A methionine sits just ahead of a pair of cysteines in a loop of our target, a copper chaperone from Bacillota. That loop and its neighbouring helices and loops form the site for a designed antibody Fv.

The target sequence: MVKTILKIEGMMCGMCESHINAAIRKHFDVKKVKSSHKKGQTVIVSYEKIDTRALKKVIDETGYTLKSVEQSEDE

The starting design: VH: QVQLQESGPGLVKPSQTLSLTCSFSGFSHSIKVITDGWIRQPSGKGLEWLAHILSTGNTYYNPSLKSRLTISKDTSKNQVSLKITSVTAADTAVYFCAHTIHALPFRYYWGQGTLVTVSS VL: DIQMTQSTSSLSASVGDRVTITCRASQSISGYLNWYQQKPGKAVKLLIYYASRLASGVPSRFSGSGSGTDYTLTISSLQQEDFATYFCQQDDDQHLTFGQGTKLEIK

Co-folded model of the target and the binder:
């Protein structure tokens, strides 16, 4: 399992979270995705590492700004 | 320049299904964080949100009305539709459609509203 | 659901007055609050989003403030065209809720 934490700027409402979650699920095979507009953060749990350039492209297409990506592996 | 126009039946009898259509123009195909929705206002009363549909097709409903509501989108016709089943006089209201761009700069567009009266 | 309360339903004022309209949420909404203007027969217009950000094309006499549960809309010098009903609306979650509205009438 891979945990990916995105820091995202521009989420200013509850529906913004829904749009990011939908965009992530549309483009990547993920077990879990949860976004928080209050934290400016999206947490993704996936079976495989997600390419960070692909993540940036998907987030850029939404009009939000990807500030950082952190990935870690769980056993 | 998003422009929205509601279309509805004007008068509906109790127990029937109310169908509303919102036609819109001036949207940009590059914008992917779009939410379309319906809000109503009974005469002299406040605004009540009914439903949203995202550009991805995901739907959200007001929990107090959820069993009676269906929102759908036809992208080929630039239309968003709402159905309300089993209407009563309590469903008499002005119905607005809304088009929201949920990325900076945030833009919120509303139609001018269409009156629907539920009467025998 | 998050309840929005506008305790004043109607308010009378004159052109040139400074007017403040208030809105309270049943829980903290962290500034995720919008203000709308409604006139009969016209499309509802967004004035303020995210508590204090002025929407495009809205005159600078409109301003918003507040945090947590308490929010205000201010019109610094009331104009003839500002007589309307004003609604607050939270968008901290996916279920939109509105205040009951405050009707601003000419004195």
């Amino acid at each position: 399992m891979v945990k990916t934490i995105l820091k995202i700027e521009g989420m200013m409402c509850g529906m913004c979270e829904s749009h990011i979650n939908a965009a992530i699920r549309k483009h990547f095979d993920v077990k879990k995705v949860k976004s928080s507009h209050k934290k400016g953060q999206t947490v993704i749990v996936s079976y495989e590492k997600i390419d960070t350039r692909a993540l940036k492209k998907v987030i850029d297409e939404t009009g939000y700004t990807l500030k950082s990506v952190e990935q870690s592996e769980d056993e | 320049q998003v422009q929205l126009q509601e279309s509805g039946p004007g008068l509906v009898k109790p127990s029937q299904t109310l169908s509303l259509t919102c036609s819109f123009s001036g949207f940009s195909h590059s914008i992917k964080v779009i939410t379309d929705g319906w809000i109503r206002q009974p005469s002299g009363k406040g605004l009540e949100w009914l439903a949203h549909i995202l550009s991805t097709g995901n739907t959200y409903y007001n929990p107090s009305l959820k069993s009676r509501l269906t929102i759908s989108k036809d992208t080929s016709k630039n239309q968003v539709s709402l159905k309300i089943t089993s209407v009563t006089a309590a469903d008499t209201a002005v119905y607005f459609c809304a088009h929201t761009i949920h990325a900076l700069p945030f833009r919120y567009y509303w139609g001018q509203g269409t009156l629907v009266t539920v009467s025998s | 659901d998050i309840q929005m309360t506008q305790s004043t339903s109607s308010l009378s004022a004159s052109v040139g007055d400074r007017v403040t309209i208030t809105c309270r949420a049943s829980q903290s909404i962290s500034g995720y609050l919008n203000w709308y203007q409604q006139k009969p027969g016209k499309a509802v217009k967004l004035l303020i989003y995210y508590a204090s950000r002025l929407a495009s094309g809205v005159p600078s006499r409109f301003s918003g403030s507040g945090s947590g549960t308490d929010y205000t809309l201010t019109i610094s010098s009331l104009q003839q065209e500002d007589f309307a009903t004003y609604f607050c609306q939270q968008d901290d979650d996916q279920h939109l809720t509105f205040g009951q509205g405050t009707k601003l009438e000419i004195k």

Every structure and binding effect here comes from computation, and none is measured. Numbering runs sequentially along each chain rather than by an antibody scheme. Antibody residues are marked heavy or light, and unmarked residues are the target's. Each mutant is compared with the parent sequence, the best design so far.

What happens with heavy Ile34Ser and light Asp91Asn?

Result: The modelled interaction gets weaker. In the parent sequence, heavy Ile34 only grazes His19, while light Asp91 rests against Cys13 and shares a backbone hydrogen bond with Gly14. The mutant cannot be placed reliably on the target, so its contacts offer no explanation.

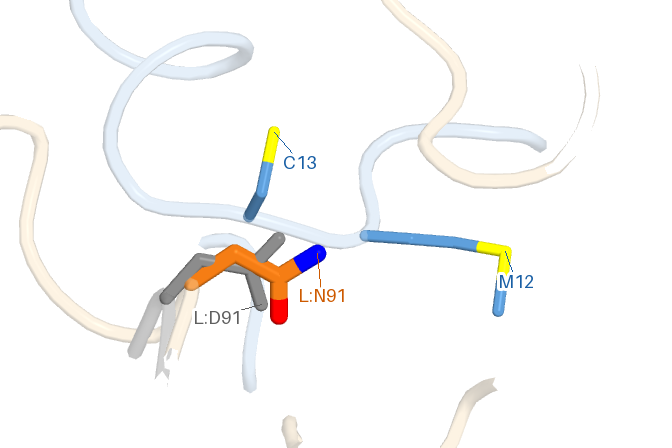
Light Asp91Asn near Met12 and Cys13, with the old side chain gray, the new one orange and target residues blue. Here and below, any dashes link polar atoms that lie close in one sampled model; a bond that most other predictions lack is treated as absent in the text.

What if light Asp91Asn comes with heavy Ala103Val?

Result: Predicted affinity is higher, and both substitutions are kept. The larger heavy Val103 reaches Tyr64 as well as Gly63, light Asn91 preserves the aspartate's contacts, and heavy His52 now meets Met15. Added nonpolar packing is a plausible cause. Since the asparagine is acceptable here, suspicion for the previous loss falls on heavy Ile34Ser.

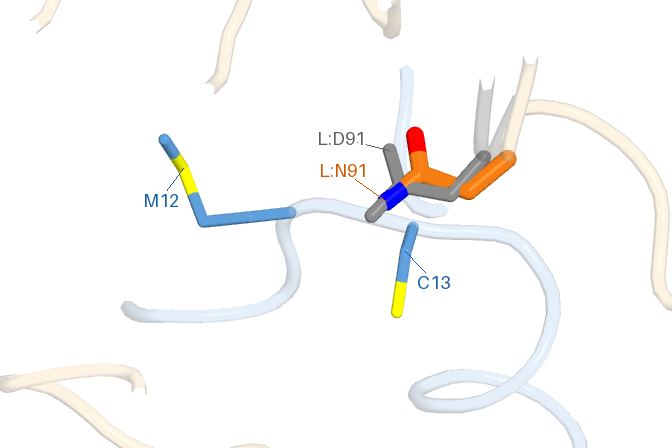
Light Asp91Asn beside Met12 and Cys13.

How do light Ser30Arg and light Gln94Tyr fare?

Result: They bring a predicted loss. The arginine puts positive charge beside Lys38, and light Asp92 loses its salt bridge to that lysine. The tyrosine still touches Met15 but lacks the glutamine's Gly14 contact and hydrogen bond to Ser18. Repulsion and lost polar bonds may both contribute.

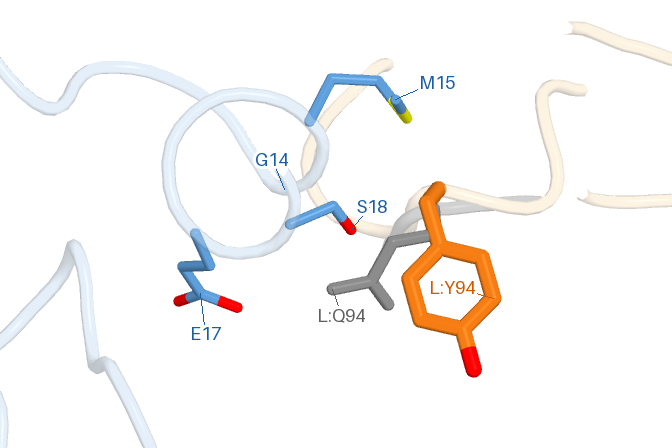
Light Gln94Tyr with Gly14, Met15 and Ser18.

What about heavy Tyr60Gln with light Asp92Leu?

Result: Predicted affinity is far lower. Heavy Tyr60 ordinarily lies against Met15 and Ser18, while light Asp92 hydrogen-bonds to Gly14 and His37 and pairs with Lys38. No trustworthy arrangement emerges for the mutant, so we can only infer that removing the ring, the charge or both is costly.

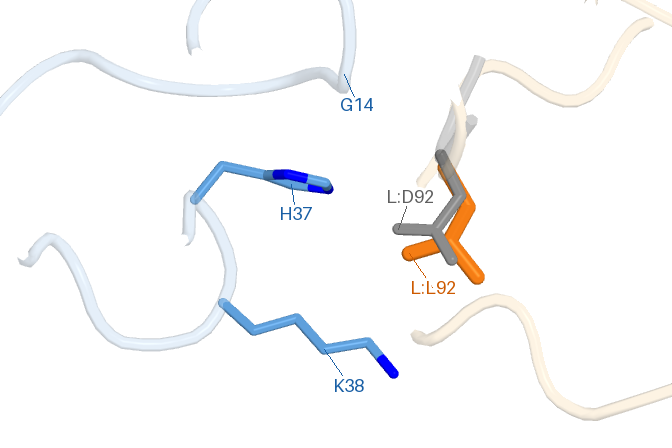
Light Asp92Leu with Gly14, His37 and Lys38.

What follows from heavy Ile34Leu and light Tyr32His?

Result: The modelled interaction weakens. Yet heavy Leu34 gains a backbone hydrogen bond to His19, and light His32 keeps the tyrosine's packing on Met12 and His37 while hydrogen-bonding to both. The contacts do not explain the loss, a reminder that extra hydrogen bonds need not pay off.

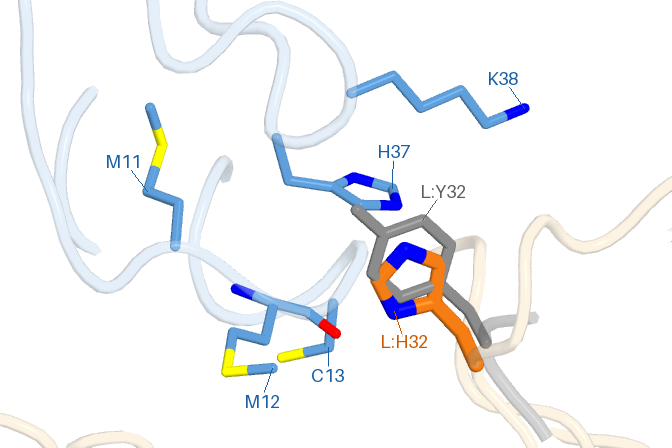
Light Tyr32His among Met12, Cys13 and His37.

How does the design respond to heavy Tyr60Phe and heavy His102Pro?

Result: Predicted affinity is about the same, and the parent sequence stays. Phenylalanine covers Met15 and Ser18 as tyrosine does, suggesting that the hydroxyl is dispensable. Proline gives up the histidine's packing against Cys13, Met15 and His19 but retains the backbone hydrogen bond to Tyr64.

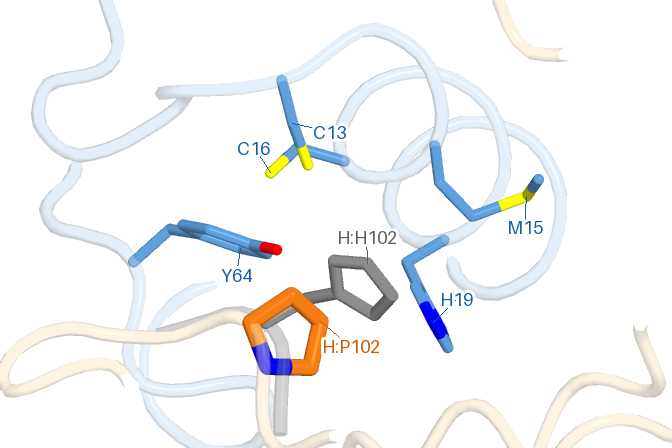
Heavy His102Pro with Cys13, Met15, His19 and Tyr64.

What do heavy Lys32Ile and light Asp92Tyr do?

Result: Predicted affinity falls. The isoleucine settles against Glu61 and Thr62, where the lysine makes little contact. The tyrosine leans on His37 but forfeits the aspartate's hydrogen bonds and its salt bridge to Lys38. As with leucine at this position, an uncharged side chain seems a poor replacement.

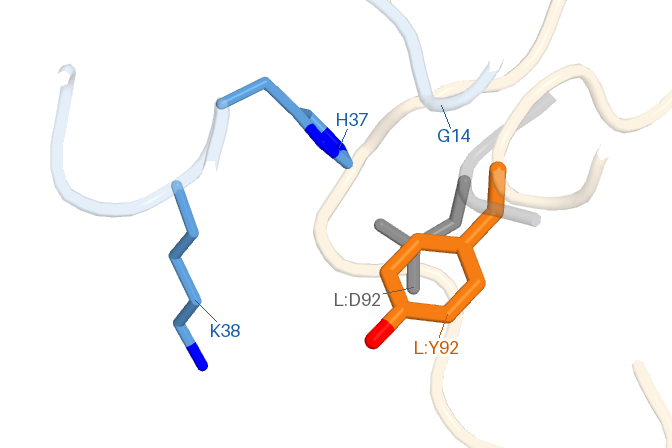
Light Asp92Tyr beside Gly14, His37 and Lys38.

Where does heavy Ile34Ser with light Ser30Asp lead?

Result: It leads to a predicted loss. Light Asp30 forms a salt bridge with Lys38 and heavy Ser34 bonds to His19 through its backbone, but heavy Thr35 loses its own hydrogen bond to His19. Every mutant replacing heavy Ile34 has fared worse, so the isoleucine may support its loop, although it is never changed alone.

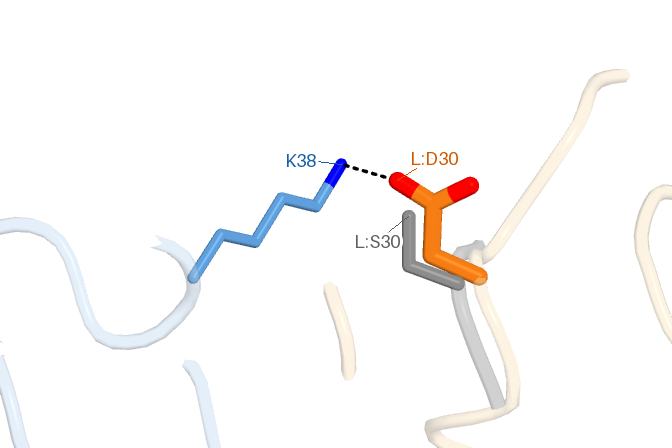
Light Ser30Asp next to Lys38.

What comes of combining heavy Thr56Asp, heavy His102Pro and heavy Leu104Pro?

Result: The modelled interaction gets stronger, and all three enter the parent sequence. Heavy Pro104 lies against Gly10 and Met12, whereas the leucine has no lasting contact, and light Tyr49 and light Arg53 also close on Met12. Heavy Asp56 stays on Ala22, and heavy Pro102 again sheds packing but keeps its Tyr64 bond. Enclosing the greasy methionine may outweigh this and the contacts lost at Cys16 and Ser18.

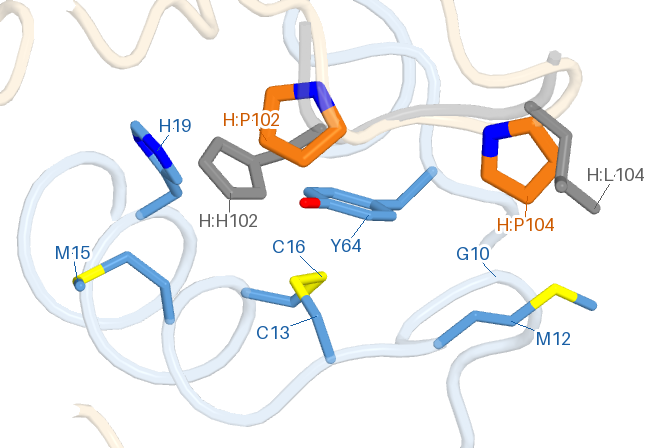
Heavy His102Pro and heavy Leu104Pro with Gly10, Met12, His19 and Tyr64.

What about heavy Asp56Met with light Gln94Ser?

Result: Predicted affinity is lower. The new methionine extends from Ala22 to Ala23, but the short serine scarcely reaches Met15. Heavy Pro104 and light Tyr49 let go of Met12, and heavy Val33 leaves Tyr64. Extra contact at the edge apparently cannot repay these losses.

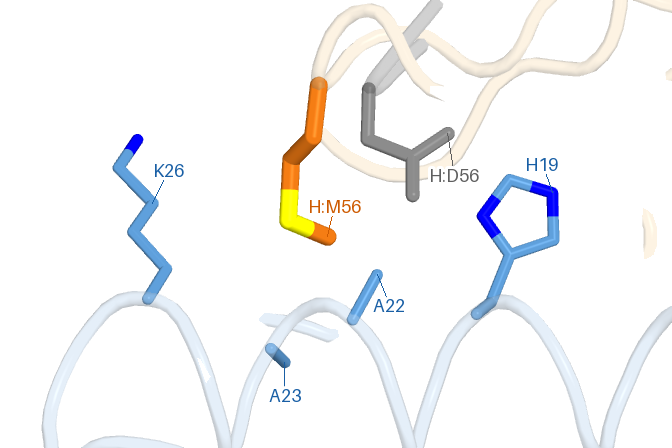
Heavy Asp56Met near His19, Ala22 and Ala23.

And heavy Asp56Val with heavy Pro104Gln?

Result: The modelled interaction gets weaker. Valine keeps the Ala22 contact, but the polar glutamine only brushes Gly10 and Met12, and light Tyr49 again loses Met12. Looser packing around that methionine is a likely cause, though both this mutant and the previous one also remove heavy Asp56.

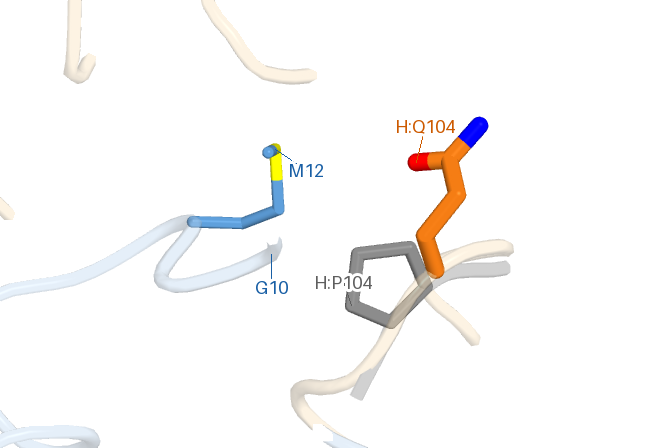
Heavy Pro104Gln beside Gly10 and Met12.

How do heavy Ser55Glu and heavy Tyr60Phe fare?

Result: This is a predicted gain, and both are carried forward. The longer glutamate packs against and hydrogen-bonds to His19, which serine hardly reaches, and heavy Pro102 now touches His19 too. Phenylalanine holds Met15 without the hydroxyl's bond to Ser18. The fuller engagement of His19 seems the likelier benefit, though it is not tested alone.

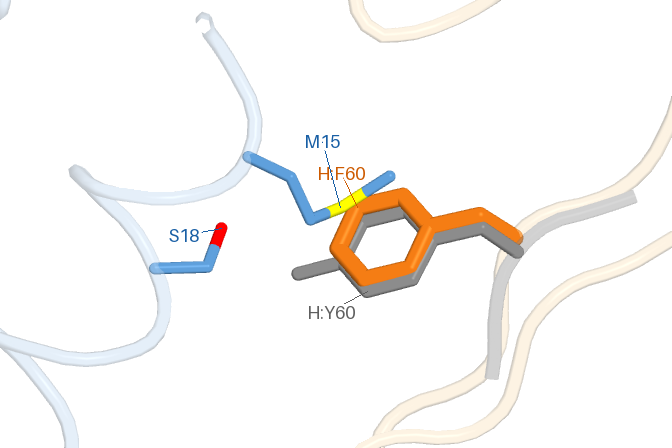
Heavy Tyr60Phe with Met15 and Ser18.

What happens with heavy Phe106Gly and light Arg53Ile?

Result: The predicted loss is large. Heavy Phe106 spans Met12, Cys13 and Cys16, and glycine has no side chain to replace it. Light Ile53 loses only a glancing contact with Met12. Heavy Pro102 also releases His19 and Tyr64, and heavy Pro104 releases Gly10, suggesting that the ring both covers the cysteines and organizes its own loop.

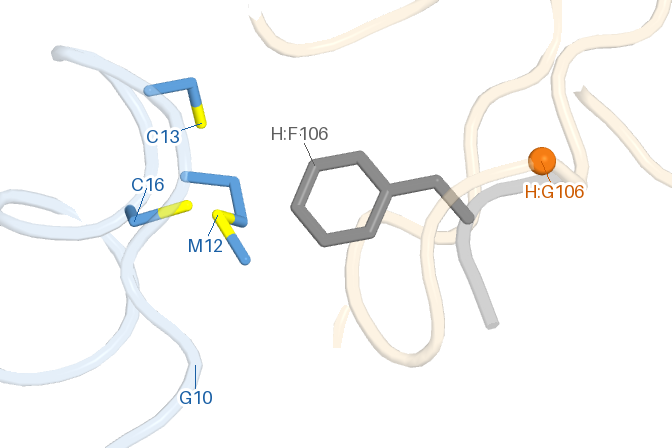
Heavy Phe106Gly with Met12, Cys13 and Cys16.

What if heavy Tyr108Glu joins light Ser30Asp, light Asp93Ser and light Gln94Pro?

Result: Predicted affinity rises, and all four are kept. Light Asp30 turns a faint contact with Lys38 into a salt bridge, while light Pro94 stays on Met15 without the glutamine's bond to Ser18. Heavy position 108 and light position 93 have no stable target contact before or after. The charge pair and a stiffer loop may help, but the same bridge appears in the losing mutant with heavy Ile34Ser, so it guarantees nothing.

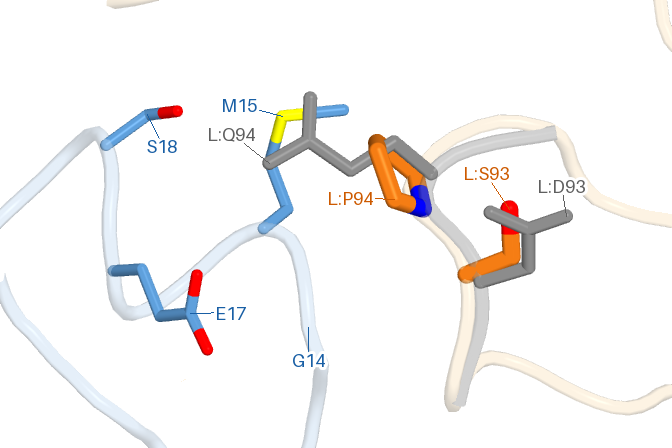
Light Gln94Pro and light Asp93Ser near Gly14, Met15 and Ser18.

What do heavy Glu55Asp and heavy Phe60Met do?

Result: They weaken the modelled interaction. Aspartate preserves the hydrogen bond to His19, although heavy Pro102 slips off that residue. Heavy Met60 fails to hold Met15 and Ser18, suggesting that a flat ring suits this helix surface better than a flexible chain.

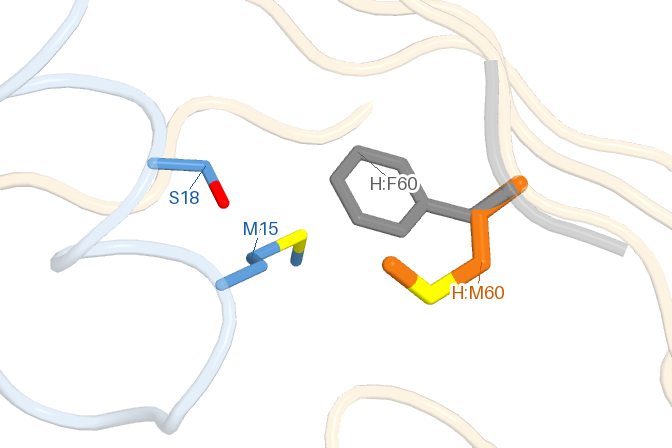
Heavy Phe60Met beside Met15 and Ser18.

How about heavy Lys32His, heavy Val33Thr and light Ser28Asp?

Result: Predicted affinity is essentially unchanged, and none is adopted. Threonine, shaped much like valine, keeps His19 and Tyr64 and trades packing on Thr62 for a hydrogen bond to its backbone. Heavy His32 and light Asp28 remain at the fringes of Glu61 and Lys38 respectively, perhaps too distant to matter.

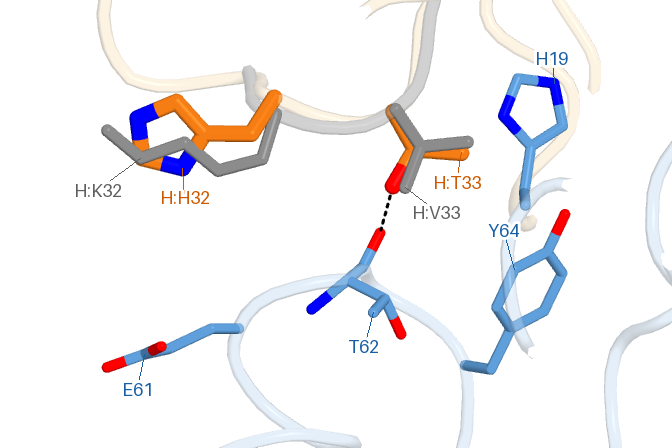
Heavy Val33Thr and heavy Lys32His with His19, Glu61, Thr62 and Tyr64.

What follows from light Asp30Asn, light Tyr32Glu and light Tyr50Phe?

Result: A predicted loss follows. The neutral asparagine touches Lys38 but cannot form the salt bridge. Glutamate keeps the tyrosine's packing partners while bonding to the side chain of His37 instead of its backbone, and phenylalanine adds contact with Met12. Losing the charge pair or the light Tyr32 ring could account for the outcome.

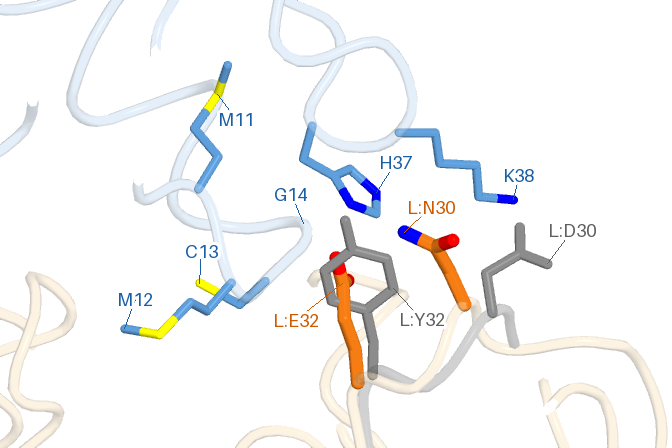
Light Tyr32Glu and light Asp30Asn with Met12, Cys13, His37 and Lys38.

The parent sequence now standing is the best overall, with far higher predicted affinity than the start. Its heavy chain carries Ser55Glu, Thr56Asp, Tyr60Phe, His102Pro, Ala103Val, Leu104Pro and Tyr108Glu, and its light chain carries Ser30Asp, Asp91Asn, Asp93Ser and Gln94Pro. Its interface is modelled with confidence.

The final design: VH: QVQLQESGPGLVKPSQTLSLTCSFSGFSHSIKVITDGWIRQPSGKGLEWLAHILEDGNTFYNPSLKSRLTISKDTSKNQVSLKITSVTAADTAVYFCAHTIPVPPFREYWGQGTLVTVSS VL: DIQMTQSTSSLSASVGDRVTITCRASQSIDGYLNWYQQKPGKAVKLLIYYASRLASGVPSRFSGSGSGTDYTLTISSLQQEDFATYFCQQNDSPHLTFGQGTKLEIK

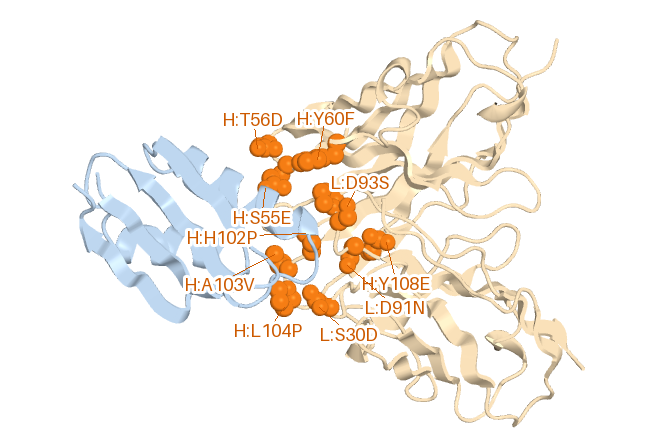
The whole final complex, with the target pale blue, the binder pale orange and side chains that differ from the start as orange spheres.

So what does this target want from a binder? The predictions favor rings and compact nonpolar side chains around its methionines: heavy Pro104, heavy Phe106, light Tyr32 and light Tyr49 at Met12, and heavy Leu54, heavy Phe60 and light Pro94 at Met15. They favor hydrogen-bonding partners for His19, supplied by heavy Thr35 and heavy Glu55, and small branched side chains at heavy positions 33 and 103 against Tyr64. Near Lys38 they favor negative charge, from light Asp30 and light Asp92, the latter also bonding to His37.

The predictions argue against positive charge near Lys38, neutralizing those aspartates, replacing heavy Ile34, and removing the aromatic rings at heavy positions 60 and 106 or light position 32. Because the substitutions always come in groups, each of these preferences remains an inference.